The target is adenylate kinase from Chloroflexota.

Target sequence: MIYFIVGAPRAGKSLLSQRLCTTLKVGWVSTDLLMELLRVANAAGRKMKWDAAPEAITTNAQWFFPYLERFVWGVSSLVDNYVIEGVDFLPAQVAQLSTQYPIRAVFLGCSRLTLEDLNQYAGRSGYGRLPEELRRQIVEDVPCWSAFIRQEAERFGYAYVDMASDFSQRLVEAEGVLTLHV

Starting minibinder: MSEEMRERLEEILRRNFPDVDLTIEFNDDPDNESFTISFGDKKMFLLAELAEPFYDMLKLLEGER

Here is the predicted structure of the unmutated complex.
């Protein structure tokens, strides 16, 4: 089984991934750094910058999809269970992969994000060391990103969990989506 | 991780990132067999079991499948 934990930046994907790995005794990978590495190699791929517009999110996900598909094929061939998390792929693509692989997915978002929330998680991703203007942009963009991901998840029949309030309870809810009937 | 797999990883990274300050470090601890790729100010940690999937994904940069 491949467990996809997908959604907006700063929605708790890494925390849920760690929780699931403890419960299932399996490995985990974040595709965020895979995507960053791939972009460095491709000058025509240019620096795809932070952009919460649906068209930009979709373009980035379309660019990444051939790499994701190849990686998922490799993971599914070598391990029984694995956690894959990231921001650079969409519900439509998860639905497409699910025709070929045993996949469970949950989509996370944050309808509301503050600078305090961002600073609370900074030690993991270095976000607390970003310029203040970039941190304020993230605070504005994450709810927009989350709204798009919610719409697409609902369109393809995937669970969406809003991490904006009752965070610990939302982690339990999201884990339950992935582990139901396990 | 086999020495063959390490050499394959080193070669594909050298081939595809010639102008990038990139290093790879291997951890042979049986309880945490893994590798770490450093590029720019980023560090990417992968379990050794992902070495082949990661290699195969990188081959797409070369127009292979």
């Amino acid at each position: 089984m491949i467990y996809f934990i997908v959604g907006a930046p700063r929605a708790g994907k890494s925390l849920l991934s760690q929780r699931l790995c403890t419960t299932l005794k399996v490995g985990w990978v974040s595709t965020d750094l895979l995507m960053e590495l791939l972009r460095v190699a491709n000058a025509a791929g240019r620096k795809m910058k932070w952009d919460a517009a649906p068209e930009a999110i979709t373009t980035n996900a379309q660019w990444f999809f051939p790499y994701l598909e190849r990686f998922v094929w490799g993971v599914s061939s070598l391990v029984d269970n694995y956690v894959i998390e990231g921001v650079d792929f969409l519900p439509a693509q998860v639905a497409q992969l699910s025709t070929q692989y045993p996949i469970r997915a949950v989509f996370l978002g944050c309808s509301r994000l503050t600078l305090e929330d961002l600073n609370q998680y900074a030690g993991r991703s270095g976000y607390g060391r970003l310029p203040e203007e970039l941190r304020r942009q993230i605070v504005e963009d994450v709810p927009c990103w989350s709204a798009f991901i919610r719409q697409e998840a609902e369109r393809f029949g995937y669970a969406y969990v809003d991490m904006a309030s009752d965070f610990s309870q939302r982690l339990v809810e999201a884990e339950g989506v992935l582990t139901l009937h396990v | 991780m086999s020495e063959e797999m390490r050499e394959r990883l080193e070669e594909i990274l050298r081939r595809n990132f010639p102008d990038v300050d990139l290093t790879i470090e291997f951890n042979d601890d049986p309880d945490n067999e893994s590798f770490t790729i450093s590029f720019g100010d980023k560090k990417m940690f992968l379990l050794a079991e992902l070495a082949e999937p990661f290699y195969d994904m990188l081959k797409l940069l070369e127009g292979e499948r």

All structures and binding outcomes here are computed predictions, not measurements.

The first step makes the swaps K43R/L60V in the binder. K43, on the third strand, grazes the target's L33, while L60, on the second helix, rests against the target's P66, Y67 and R70. With both in place, predicted binding is stronger than for the starting design. R43 still only brushes L33, V60 keeps Y67 and R70, and the binder's E49 gains a hydrogen bond to the target's Y82. The smaller valine may let the helix settle better, though neither swap is isolated. This variant becomes the template for further swaps.

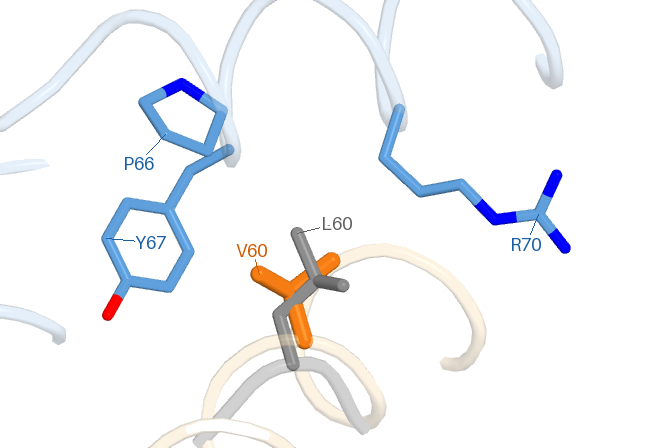
L60V beside the target's P66, Y67 and R70, with the old side chain gray, the new one orange and target residues blue. The close-ups each come from a single predicted structure, whose polar contacts are dashed; the text goes by what most predictions agree on, which may be fewer bonds.

Next comes G40E/D56E. G40 lies in a loop with no lasting target contact, and D56 forms a salt bridge with the target's R70. The change greatly decreases predicted affinity, and no reliable bound structure emerges. The loop may need glycine's flexibility, or the longer acid may fit poorly at 56.

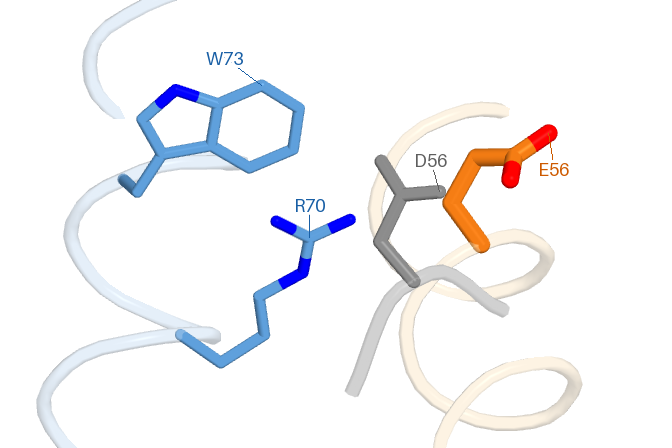
D56E with the target's R70 and W73.

E3Q/E64Q neutralizes a glutamate in each binder helix, neither in steady contact with the target. The pair is a large predicted setback. Q64 skims the target's P66 and Y67, while the binder's E49, E52 and L61 lose their respective links to the target's Y82, L78 and L38. Why such peripheral swaps disturb these contacts is unclear.

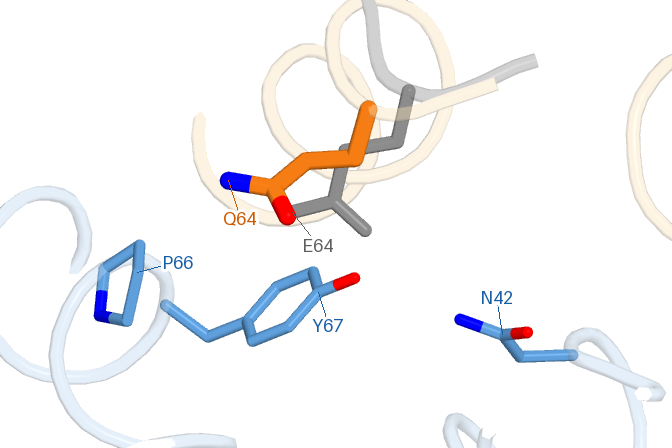
E64Q near the target's N42, P66 and Y67.

D56E/K59S revisits the binder's salt bridge to the target's R70 and shortens K59, which has no regular partner on the target. The variant is expected to bind far more loosely than the template. E56 keeps the bridge and touches the target's W73, but the binder's E49 lets go of the target's Y82. Both variants carrying D56E fare badly, which suggests that side-chain length matters as well as charge, without proving it.

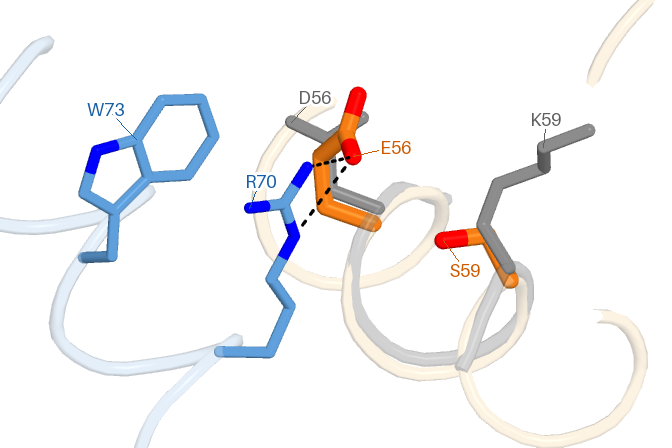
D56E/K59S with the target's R70 and W73.

In M44F/E49D, the binder gives up a methionine lying on the target's L33 and L34, and a glutamate that touches the target's V79 and hydrogen-bonds to its Y82. With these swaps, modelled binding is much weaker. F44 reaches the target's L37 too, but D49 only grazes its L78 and V79. Aspartate is probably too short to reach Y82, and the rigid ring at 44 may add strain.

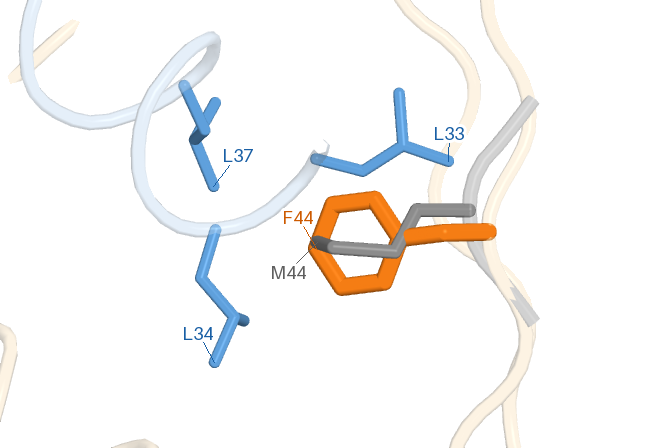
M44F against the target's L33, L34 and L37.

M44Y/M57T replaces that same methionine along with M57, which nestles among the target's L34, L38, Y67 and F71. The change decreases computed affinity. Y44 trades the target's L34 for D32. T57 hydrogen-bonds to the backbone of F71 but loses L38, and neighbouring contacts rearrange. Polar groups seem a poor exchange for methionine's coverage of this greasy surface.

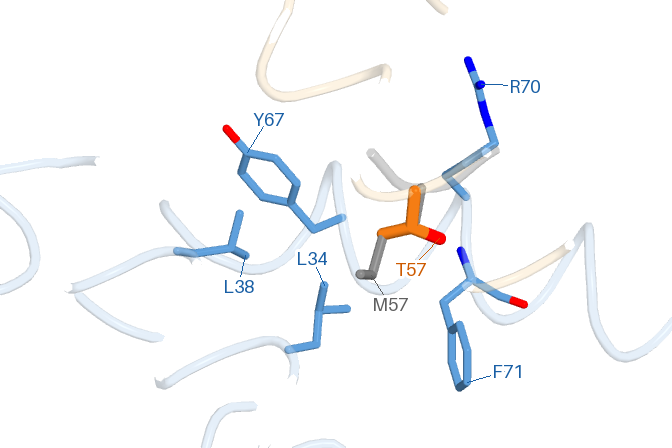
M57T among the target's L34, L38, Y67, R70 and F71.

The following step is F39K/V60M. The binder's F39 leans on the target's E36 and L37, and V60 on its Y67 and R70. The combination is a severe setback in prediction, leaving no dependable pose. Lysine could in principle pair with E36, but it removes an aromatic cover from L37, and methionine may crowd position 60.

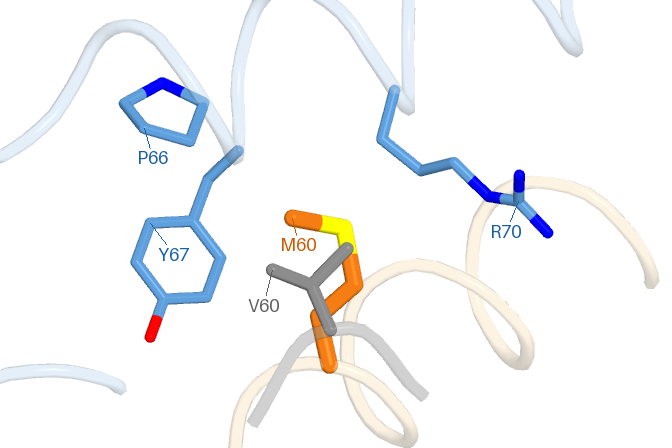
V60M beside the target's P66, Y67 and R70.

F17L/E64A alters a binder loop residue covering the target's L37, V40 and A41, together with the noncontacting E64. Predicted binding is far looser, and the model cannot place the binder with confidence. Leucine may be too small for the patch, although the earlier loss with E64Q leaves position 64 under suspicion too.

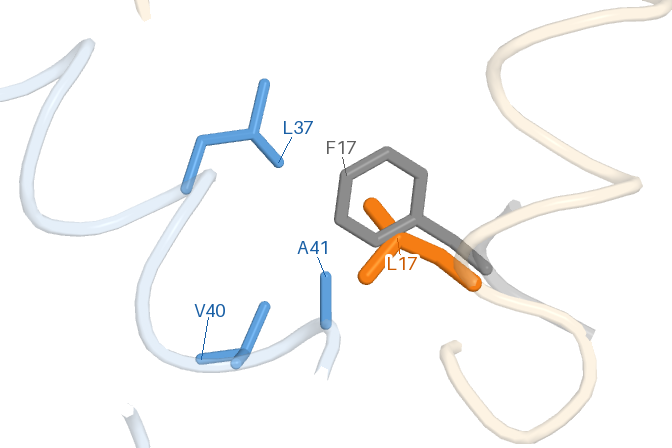
F17L, overlaid on the template's pose, with the target's L37, V40 and A41.

K42M/P53L changes a lysine lying along the target's L33 and E36, and a proline tucked against its F71, G74, V75 and L78. With this pair, computed binding is much weaker and the bound arrangement is uncertain. A glycine in a target helix leaves a shallow hollow that plausibly suits compact proline better than leucine.

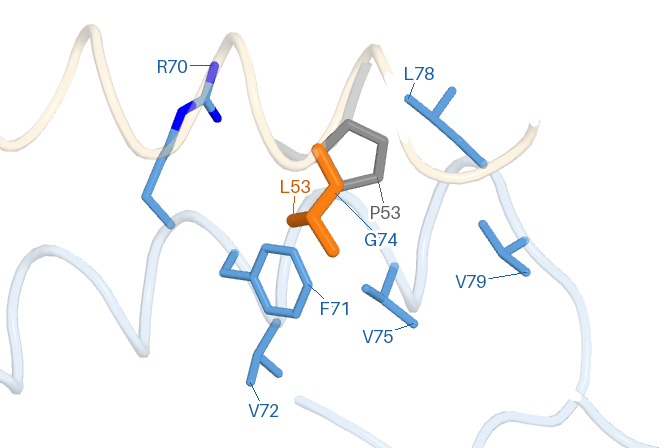
P53L, overlaid on the template's pose, with target residues including F71, G74, V75 and L78.

I12V/F17W trims a first-helix residue away from the interface and enlarges the ring on the target's L37, V40 and A41. It sharply decreases predicted affinity. W17 keeps those contacts and hydrogen-bonds to the backbone of L37, but the binder's E49 and L50 lose the target's Y82 and V29, respectively. The larger ring, or altered packing within the binder, may tilt the far edge away.

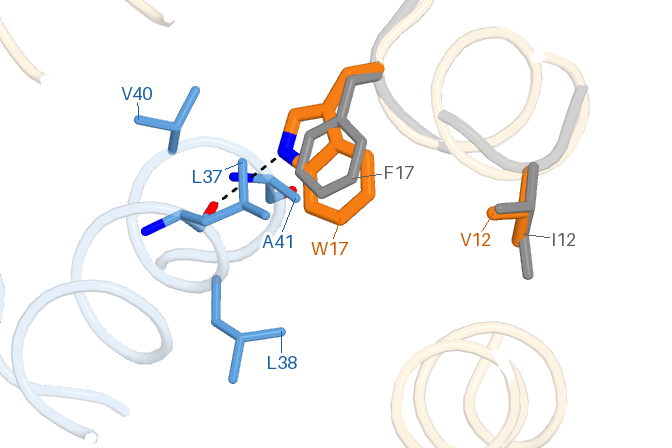
I12V/F17W with the target's L37, L38, V40 and A41.

M44L/G63E returns to the methionine on the target's L33 and L34 and adds a side chain at G63, which makes no stable target contact. The pair is a predicted improvement and becomes the template. L44 holds both leucines, and E63 forms a salt bridge with the target's R70. The new charge pair, better helix stability without glycine and a less floppy aliphatic side chain at 44 could each contribute.

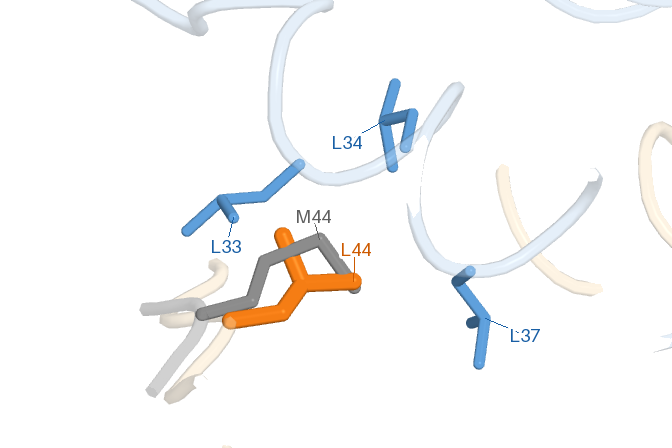
M44L against the target's L33, L34 and L37.

M57P/E64W replaces the methionine among the target's L34, L38, Y67 and F71, and a glutamate now brushing its P66 and Y67. The variant is expected to be far looser, with no trustworthy complex. Proline in mid-helix breaks backbone hydrogen bonding and lacks methionine's reach, a likely cost whatever the tryptophan does.

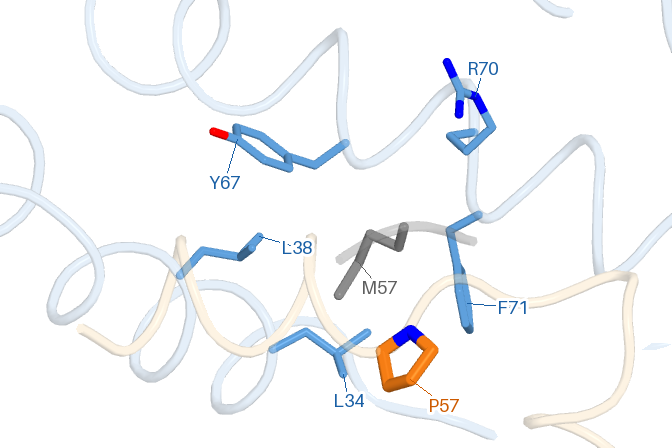
M57P, overlaid on the template's pose, with the target's L34, L38, Y67, R70 and F71.

E49I/L61W changes the binder's hydrogen-bond partner for the target's Y82 and a leucine seated on the target's L38, A41 and Y67. With both swaps, predicted binding is much weaker, and no convincing pose remains. Isoleucine cannot make that hydrogen bond, and tryptophan may overfill the leucine's seat.

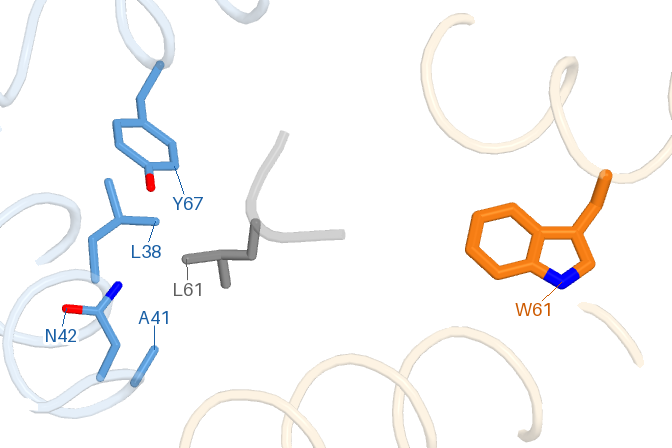
L61W, overlaid on the template's pose, with the target's L38, A41, N42 and Y67.

M57L/E63P again swaps the methionine in the target's hydrophobic cluster, this time with the glutamate bridging to the target's R70. The change greatly decreases modelled affinity and leaves the binder's placement unresolved. Proline removes the charge and probably distorts the helix, so leucine's own effect cannot be read.

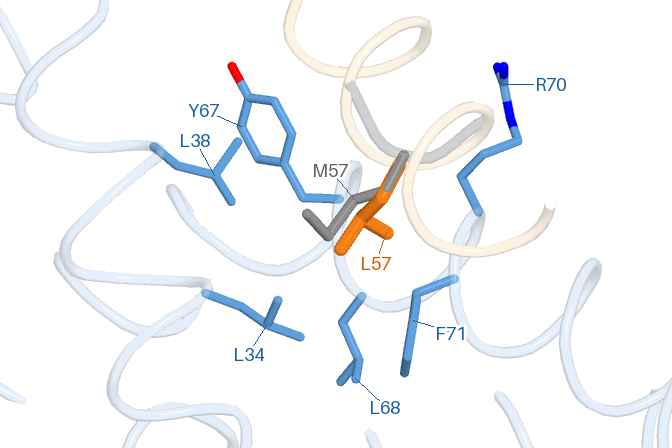
M57L, overlaid on the template's pose, with target residues including L34, L38, Y67 and F71.

In F54I/V60F, the outgoing phenylalanine covers the target's L34 and L37, and the valine meets its P66, Y67 and R70. The pair is a large predicted setback, without a credible bound structure. Isoleucine may leave a gap at 54, while bulk at 60 would fit the crowding suspected with methionine.

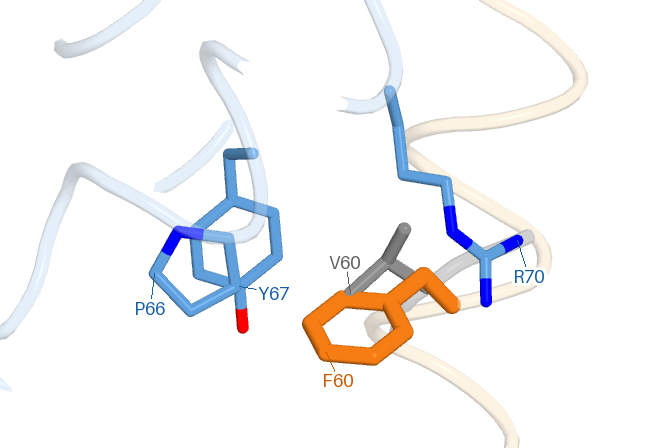
V60F beside the target's P66, Y67 and R70.

F17Y/E52K adds a hydroxyl to the ring on the target's L37, V40 and A41, and reverses a charge resting on its L78. Computed binding is far looser than the template's. Both residues keep their contacts, Y17 hydrogen-bonds to the backbone of L37, and the binder's K42 pairs with the target's E36. Yet the binder's E49 loses the target's Y82, as it did with F17W, so gains at one edge may come at the other's expense.

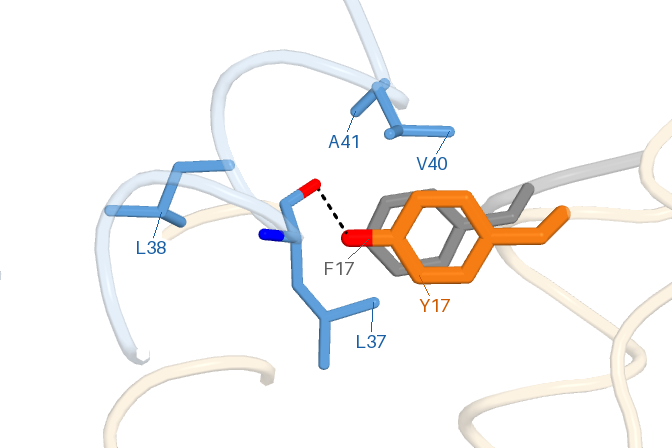
F17Y with the target's L37, L38, V40 and A41.

M5I/L47G alters a noncontacting residue of the first helix and a strand residue just touching the target's Y82. With these in place, predicted binding is about the same, and the template stays. Neither new residue contacts the target steadily, so the light touch from L47 appears dispensable.

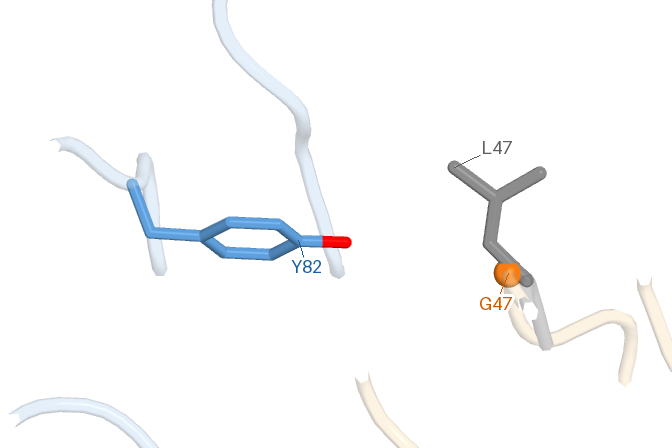
L47G near the target's Y82.

K42E/L47V reverses the charge lying along the target's L33 and E36 and shortens the leucine near its Y82. The change leaves predicted affinity essentially unaltered and is not carried forward. E42 keeps L33 but leaves E36, V47 still grazes Y82, and the binder's E49 retains its hydrogen bond there despite losing its packing. This tolerance suggests that P53L was the costlier half of K42M/P53L.

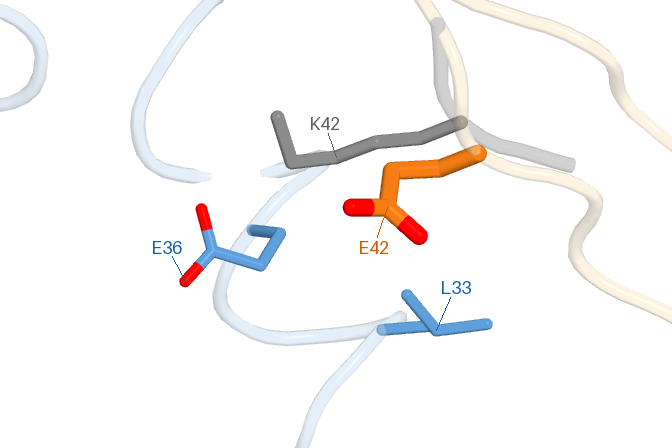
K42E with the target's L33 and E36.

The best design overall carries K43R/M44L/L60V/G63E. It has a confidently modelled interface and is predicted to bind far better than the start.

Final minibinder: MSEEMRERLEEILRRNFPDVDLTIEFNDDPDNESFTISFGDKRLFLLAELAEPFYDMLKVLEEER

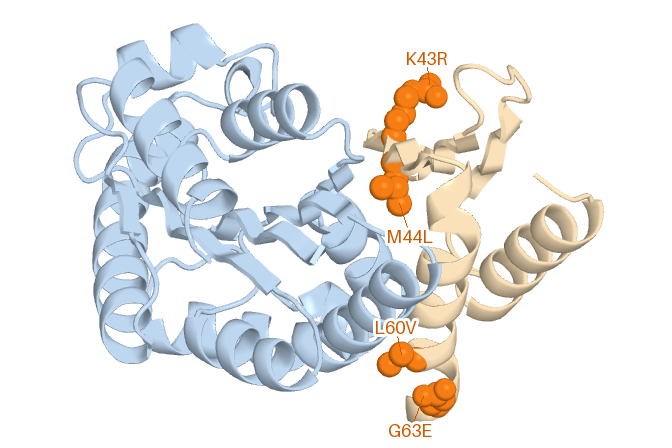
The final complex, with the target pale blue, the binder pale orange and side chains that differ from the start as orange spheres.

The predictions favor closely fitted nonpolar side chains across this target's helices, though paired swaps leave individual preferences tentative. The binder's F17, F39 and F54 surround the target's L37, and its L44 covers the target's L33 and L34. Compact P53 sits over the target's G74, M57 and L61 fill the patch around the target's L38 and Y67, and a small hydrophobic residue suits position 60. At the edges, the predictions favor binder E49 reaching the target's Y82, and binder D56 and E63 beside the target's R70, with E63 making the salt bridge.

They disfavor aromatics at binder position 44, bulk at 53, 60 or 61, replacements for F17 or M57, and new prolines within the second helix. Positions 5, 42 and 47 look more forgiving, but little contact with the target does not make a residue safe to change, and a new hydrogen bond is no gain if the rest of the interface slips.